Antibody Fv edits against adenylyl-sulfate kinase

Target, adenylyl-sulfate kinase from a Cytophagales bacterium: MILWIAGQSKSGKTTLAKEFIKRIPDAVHLDGDRMRDTINKDLGLSQSDREENCWRIARLASELESQGKDVIVSVIAPYRELRWDIKRTIDCNFIILQGGMEHPDYPFEYDECACHSSSRNCAN

Starting Fv, with heavy (H:) and light (L:) chains each numbered sequentially: VH: QVQLQQSGAELMKPGASVKISCKATGYTLNNYLIEWVKQRPGHGLEWIGEINMKSGSTNYNEKFKGKATFTADTSSNTAYMQLSSLTSEDSAVYYCARNDLWSGKYVMYWGQGTSVTVSS VL: DIKMTQSPSSMYASLGERVTITCKASQDIRYYISWFQQKPGKSPKTLIYRTSNLNDGVPSRFSGSGSGQDYSLTISSLEYEDMGIYYCLQDFSLPFTFGSGTKLEIK

Co-folded model of the target and the binder:
Amino acid sequence: MILWIAGQSKSGKTTLAKEFIKRIPDAVHLDGDRMRDTINKDLGLSQSDREENCWRIARLASELESQGKDVIVSVIAPYRELRWDIKRTIDCNFIILQGGMEHPDYPFEYDECACHSSSRNCAN
Amino acid sequence: QVQLQQSGAELMKPGASVKISCKATGYTLNNYLIEWVKQRPGHGLEWIGEINMKSGSTNYNEKFKGKATFTADTSSNTAYMQLSSLTSEDSAVYYCARNDLWSGKYVMYWGQGTSVTVSS
Amino acid sequence: DIKMTQSPSSMYASLGERVTITCKASQDIRYYISWFQQKPGKSPKTLIYRTSNLNDGVPSRFSGSGSGQDYSLTISSLEYEDMGIYYCLQDFSLPFTFGSGTKLEIK
């Protein structure tokens, strides 16, 4: 199982992730800030680098799941189309947190519809 | 270097079913999407749908629901499309293509195509 | 469904000529467009993805541009090997849809 907690900075992603880990103590936590301090230290803040950061984390999550791990991801993932592509590629579940601190250069794009994931506008 | 090898040409009778294979060889990753595309002379290209090779999850073009069925065998890196209740309108070249979302590049790599001919 | 209106349906051009092929989407597709070349008896080959990114091994005379609903593929200087049929594809919304194709022939 891969669970992806997305939302703006300070929306409570890491806090919610830690609550899930208390209930699933063997789960692997992939935190966006920790990844940027370690394996993704080479990435900047451009849209292409944000997309690459998310794809690297998605690839790692998928590998861990194939090894039998449950994976909890806490990463902003602001782009709707990116979340949809990740969901259909690795078949993960998104939880979208409201609130937090929006950055003007990459505002969080909330899902626009209550429909199924049949378009890029829906990533649930 | 991803290469897709499709099964050979098929001559079919109306009402029959056919199963087309698409094997990924070379450098293969789990968690990739196989797209299926139909090409009839004079009708261009039509997207039939896609399958996730790891999960088996599918998305179908509504036009092809009930006509096409996708399956995947992850142990052999092979995707399959079955076409049911064949009619002359199903005579086409069918392509599989690997959608390389996994690399973040969104590039499609195409198989060689499988010709299906439905005779009267 | 998103309709992709591709034009022209066919064209003749001279060697060295600048060629432009257009696709208009029935709604905003937010740069989710790819361009393919198909030569007779061959499978399609990806030229451009995400509007303007050149696929590996594609000559630099090919370029893509556009935004919103309006996108184009340009060949800066036509070469003999560029003859074939060109297709656009939107991959913004399911079902994915192709343009009707542009047959390019050298005069």

All structures and outcomes described here are computed predictions that no measurement has verified.

Mutant 1. In this binder, L:R50I sharply reduces predicted binding, and the starting design remains the incumbent, the best design so far. The CDR-L2 arginine forms a salt bridge with target E51, which isoleucine cannot do. Losing that charge pair may explain the drop, but the mutant cannot be placed reliably on the target.

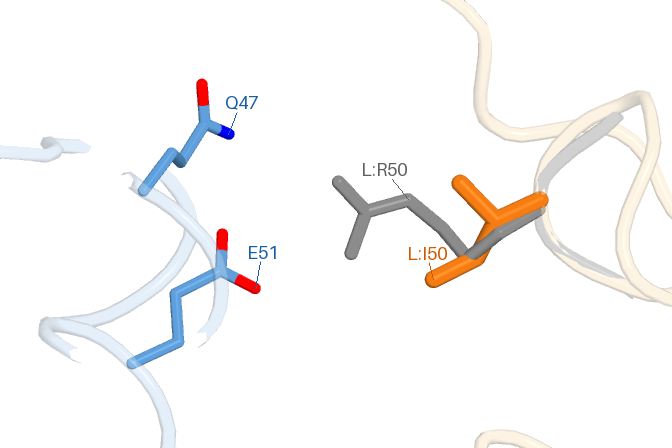
L:R50I is laid onto the incumbent's pose near target Q47 and E51, with the old side chain gray, the new one orange and target residues blue. Here and below, any dashes link polar atoms that lie close in one sampled model; the text follows the consensus of the predictions, so the two can differ.

Mutant 2. For L:Y32N, predicted affinity stays level with the incumbent, and the edit is not kept. The CDR-L1 tyrosine rests against target E81 and R120, whereas the smaller asparagine only grazes E81. Elsewhere, H:S55 leaves target D91, and L:R30 is no longer close to the like charge of target R80. The tyrosine's packing appears dispensable.

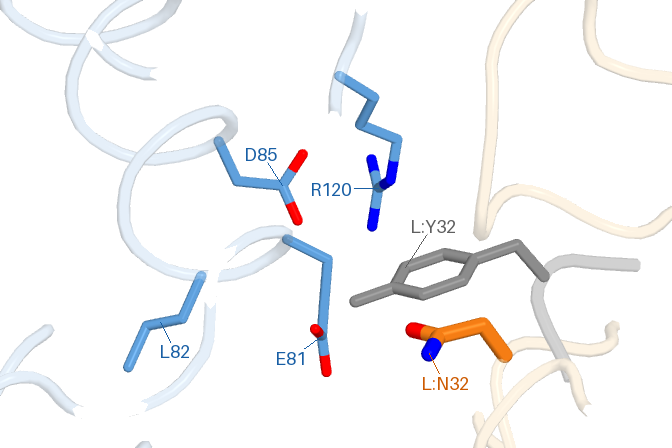
L:Y32N is shown with target E81, L82, D85 and R120.

Mutant 3. As a result of L:F92D, predicted affinity declines, so the incumbent stands. This CDR-L3 phenylalanine lies against target E81 and R120 and shares a backbone-to-backbone hydrogen bond with R120. Aspartate would remove nonpolar surface and bring a negative charge near E81, a plausible penalty, although the mutant's pose is too uncertain to show it.

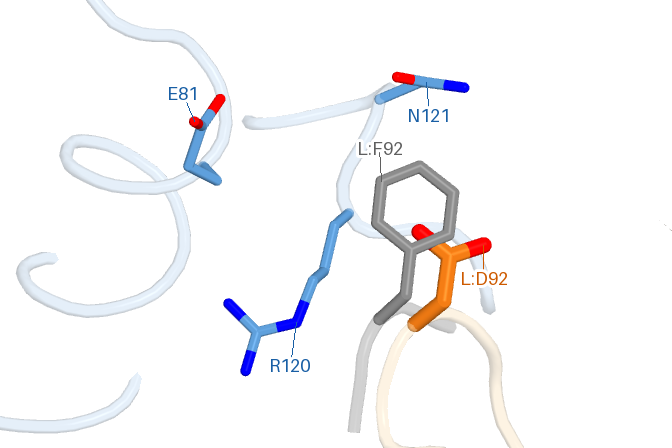
L:F92D is shown with target E81, R120 and N121.

Mutant 4. Against the target, the H:S103N and H:G104D form is predicted to perform far worse than the incumbent and is discarded. In CDR-H3, the original serine brushes target R59, and the glycine brushes W55 and R59. No dependable pose emerges for the mutant. The loop may need small residues or glycine's backbone freedom here, but such light contacts do not explain the loss, and neither edit can be blamed alone.

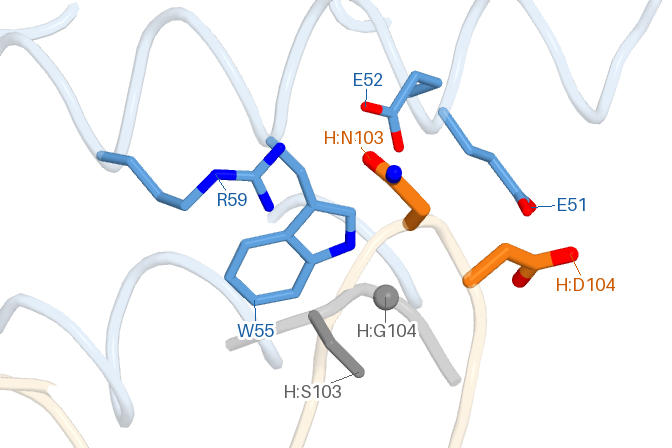
H:S103N and H:G104D are laid onto the incumbent's pose near target E51, E52, W55 and R59.

Mutant 5. In silico, L:Y32I with L:F92D should lower affinity, and the pair is dropped. Isoleucine retains the tyrosine's packing against target E81 but not R120. Aspartate gives up the phenylalanine's contacts with both and only skims target W84, while L:D91 loses its backbone hydrogen bond to R120. New packing of H:W102 against target W55 and L:F96 against target R88 does not compensate. Since L:F92D is unfavorable alone, it may account for the decline.

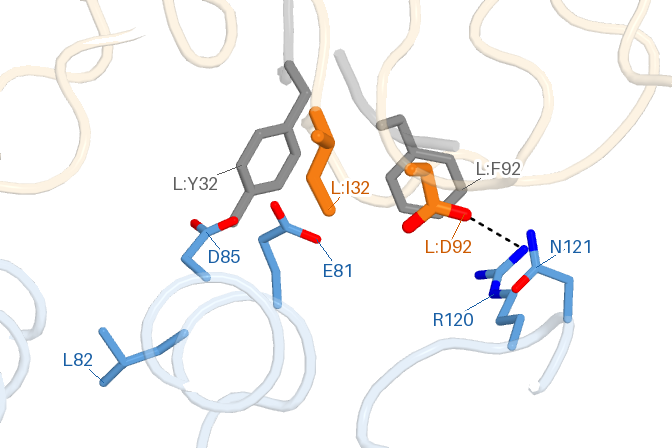
L:Y32I and L:F92D are shown with target E81, D85, R120 and N121.

Mutant 6. Modelled engagement of the target by L:S93K persists essentially unchanged, so serine stays. It only grazes target S118 and S119 from CDR-L3, whereas the longer lysine reaches E112 to form a salt bridge. The heavy chain gains packing against target W55 and T89 but loses hydrogen bonds to target S62 and D91, so gains and losses may cancel.

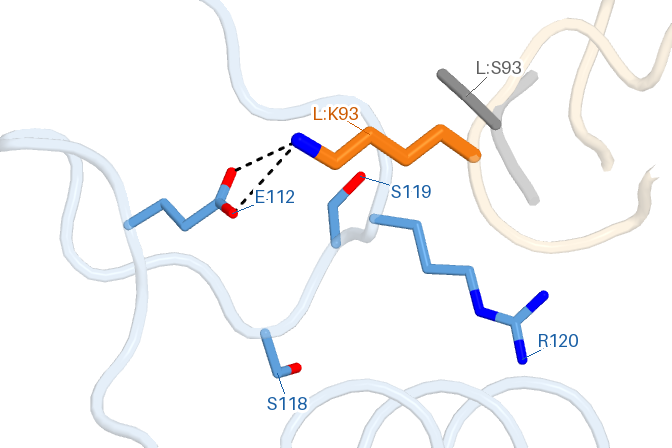
L:S93K is shown with target E112, S118, S119 and R120.

Mutant 7. In this binder, H:Y106P boosts predicted binding, and the mutant becomes the incumbent. The CDR-H3 tyrosine packs against target D85 and hydrogen-bonds to it, while proline makes no lasting target contact. However, L:R50 gains a salt bridge to D85, H:L101 meets target T89 and L:F96 meets target R88, though H:S57 loses its hydrogen bond to target D91. Removing the bulky ring may open D85 to a charged partner and let neighboring residues settle closer.

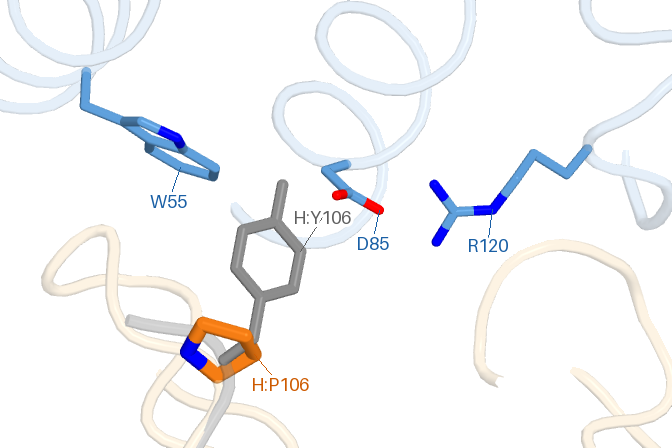
H:Y106P is shown with target W55, D85 and R120.

Mutant 8. For L:R30G with L:D91P, computed affinity falls steeply relative to the new incumbent, and neither edit is kept. Glycine in CDR-L1 removes the arginine's salt bridges to target E81 and E109, along with its unfavorable approach to R80. Proline in CDR-L3 loses a backbone hydrogen bond to target R120. L:Y32 also leaves R120, and L:R50 switches from target D85 to E51. Lost charge pairing and a distorted loop are both plausible causes that this double mutant cannot separate.

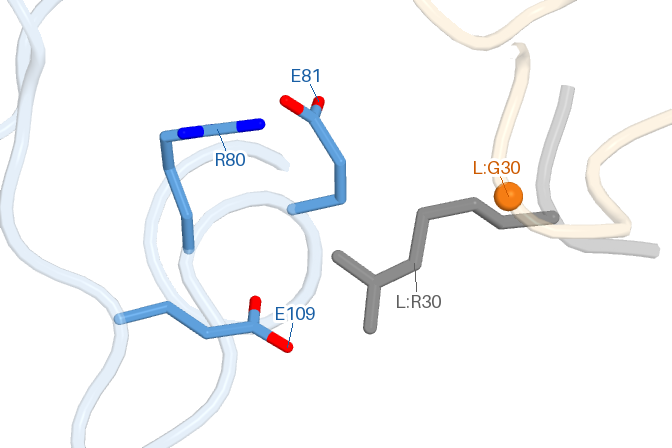
L:R30G is shown with target R80, E81 and E109.

Mutant 9. As a result of H:E35K, predicted affinity drops, and the incumbent holds. The CDR-H1 glutamate forms a salt bridge with target R88, so lysine turns an attraction into a likely repulsion. The bridges from L:R30 to target E109 and L:R50 to target D85 also disappear, as does H:L101 packing against D85. New polar contacts from CDR-H2 to target E65 and D91 apparently cannot offset these losses.

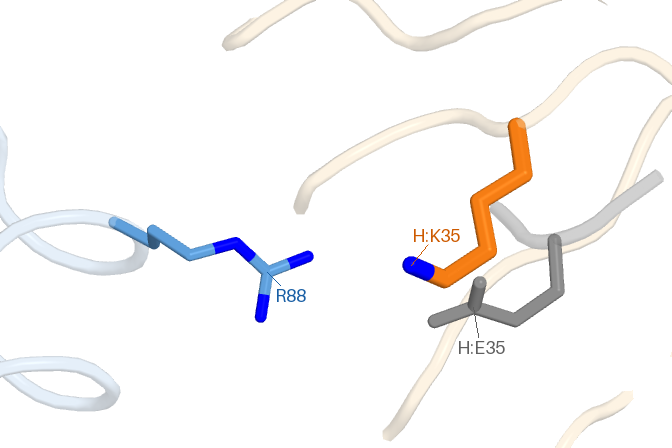
H:E35K is shown with target R88.

Mutant 10. The L:Y32H form is expected to perform on a par with the incumbent and is not adopted. Histidine's smaller ring preserves packing against target E81 but not R120, and L:R30 is again relieved of its closeness to target R80. As with asparagine, the result suggests that contact between this position and R120 contributes little.

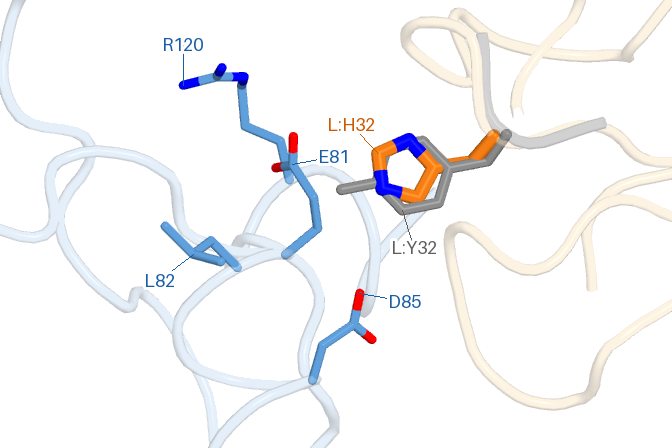
L:Y32H is shown with target E81, L82, D85 and R120.

Mutant 11. In silico, H:L33E should greatly lower affinity, so leucine is retained. This CDR-H1 leucine lies against target R88. Glutamate could in principle pair with that arginine, yet it makes only glancing contact with R88 and T89. Hydrogen bonds from H:N31 to target S62 and H:N52 to the target T89 backbone vanish, although H:N31 picks up that backbone and CDR-H3 gains packing. The site seems to need nonpolar cover for R88 more than another acid beside H:E35 and H:E50.

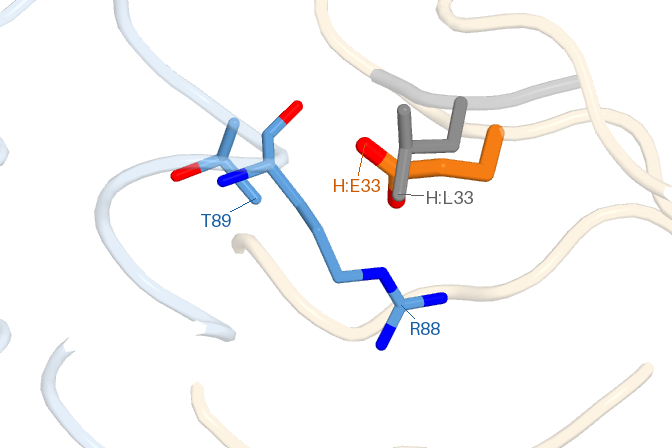
H:L33E is shown with target R88 and T89.

Mutant 12. With H:W102F and L:Y32R together, modelled engagement of the target intensifies, and both edits join H:Y106P in the incumbent. In CDR-H3, phenylalanine reproduces the tryptophan's packing against target R59, S62, T89 and I90 and keeps its backbone hydrogen bond to R59. Arginine still rests against target E81, but exchanges the R120 contact for a salt bridge with D85. That added charge pair is an appealing explanation, though neither edit is tested alone.

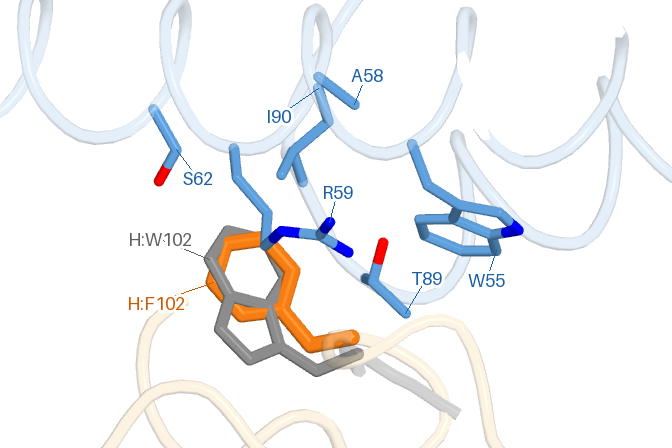
H:W102F is shown with target W55, R59, S62, T89 and I90.

Mutant 13. In this binder, L:F92P does not appreciably alter predicted binding and is not carried forward. In the current incumbent, the phenylalanine packs only against target E81, and proline does the same, while H:N31 loses its hydrogen bond to target S62. A compact nonpolar ring seems sufficient at a position where aspartate earlier fares poorly.

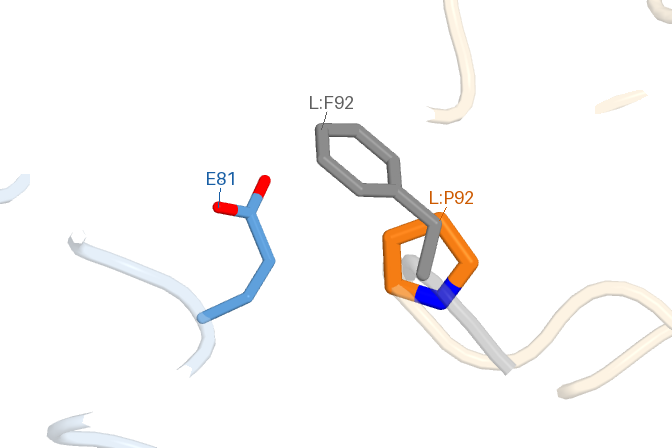
L:F92P is shown with target E81.

Mutant 14. For L:P95N, predicted affinity stays level, and the incumbent is unchanged. Neither proline nor asparagine maintains contact with the target from this CDR-L3 position. The loop apparently presents its contacting residues adequately without the constraint of the proline ring.

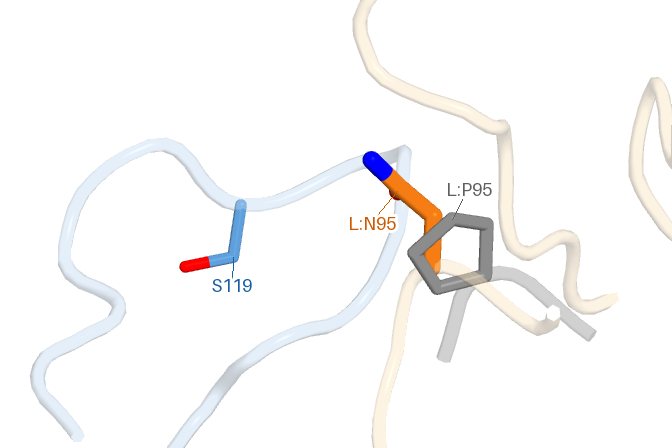
L:P95N is shown with target S119.

Mutant 15. As a result of L:F92Y, computed affinity is neither clearly gained nor lost, so phenylalanine stays. Tyrosine preserves the packing against target E81 and adds a hydrogen bond to it. That bond may merely repay the cost of taking water away from the two polar groups.

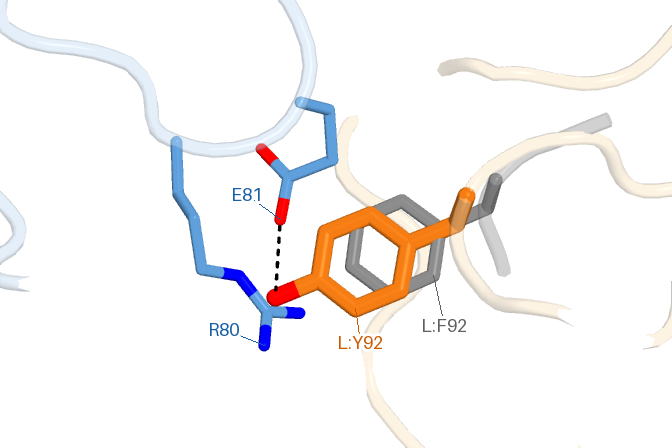
L:F92Y is shown with target R80 and E81.

Mutant 16. Against the target, the H:L101K and L:R30K form is predicted to perform far worse than the incumbent and is set aside. The CDR-H3 leucine nestles against target W55, D85 and T89. Lysine there gains a salt bridge to D85, but loses T89 and brings positive charge close to target R88. L:K30 keeps the arginine's bridge to target E109 but not to E81. Elsewhere, L:R50 gains a bridge to target E51, and H:K54 loses a hydrogen bond to target S62. Charge in a partly nonpolar site, the missing E81 bridge, or both could be responsible.

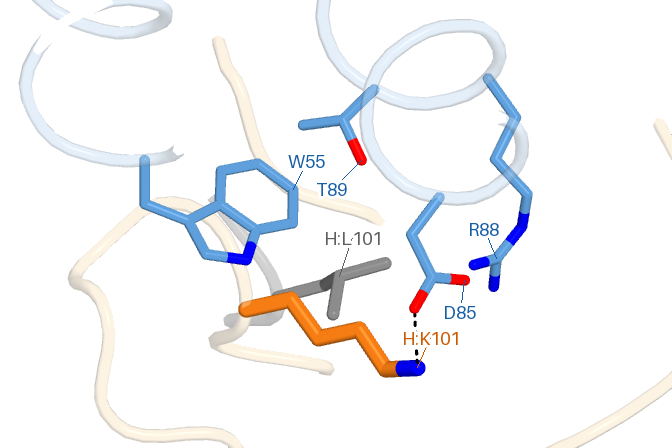
H:L101K is shown with target W55, D85, R88 and T89.

Mutant 17. In silico, L:L94F should raise affinity, and the edit is kept. In the incumbent, this CDR-L3 leucine contacts target S119 through packing and a backbone hydrogen bond. Phenylalanine instead lies against target W84, which L:F96 now also reaches. L:R30 gains packing against target E81, while L:R32 comes near the like charge of target R88. An aromatic cluster around W84 plausibly outweighs that repulsion and the loss of S119.

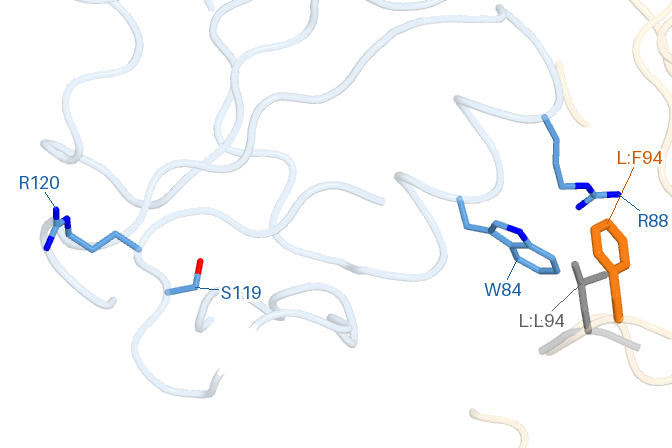
L:L94F is shown with target W84, R88, S119 and R120.

The best design overall is mutant 17, which carries H:W102F, H:Y106P, L:Y32R and L:L94F. Its interface is modelled with confidence, and it is predicted to bind far better than the starting Fv.

Final sequence: VH: QVQLQQSGAELMKPGASVKISCKATGYTLNNYLIEWVKQRPGHGLEWIGEINMKSGSTNYNEKFKGKATFTADTSSNTAYMQLSSLTSEDSAVYYCARNDLFSGKPVMYWGQGTSVTVSS VL: DIKMTQSPSSMYASLGERVTITCKASQDIRYRISWFQQKPGKSPKTLIYRTSNLNDGVPSRFSGSGSGQDYSLTISSLEYEDMGIYYCLQDFSFPFTFGSGTKLEIK

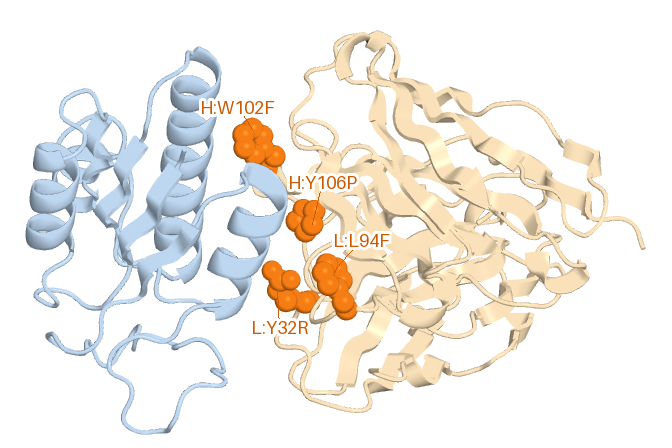
The whole final complex is shown with the target pale blue, the binder pale orange and side chains that differ from the start as orange spheres.

The predictions favor a binder that matches this target's charges locally. Target R88 is met by the acids H:E35 and H:E50, with nonpolar residues at H:L33 and L:F96. The target's acids call for positive partners, with L:R30 bridging E81 and E109, and L:R32 and L:R50 converging on D85. Proline is preferred to tyrosine at H:106, perhaps because it leaves D85 accessible.

The favored packing comes from leucine at H:101, against target W55, D85 and T89, an aromatic ring at H:102, against target R59, S62, T89 and I90, and aromatic rings at L:94 and L:96, against target W84. H:N52, H:K54 and the CDR-H3 backbone add hydrogen bonds, while L:92 accepts phenylalanine, tyrosine or proline.

The predictions disfavor an acid at H:33 or L:92, charge reversal at H:35 and isoleucine in place of L:R50. On the less direct evidence of paired edits, they also argue for keeping H:S103 and H:G104 small, H:L101 uncharged, and L:R30 and L:D91 intact. An extra salt bridge or hydrogen bond does not by itself ensure a predicted gain, especially when existing contacts are lost along the way.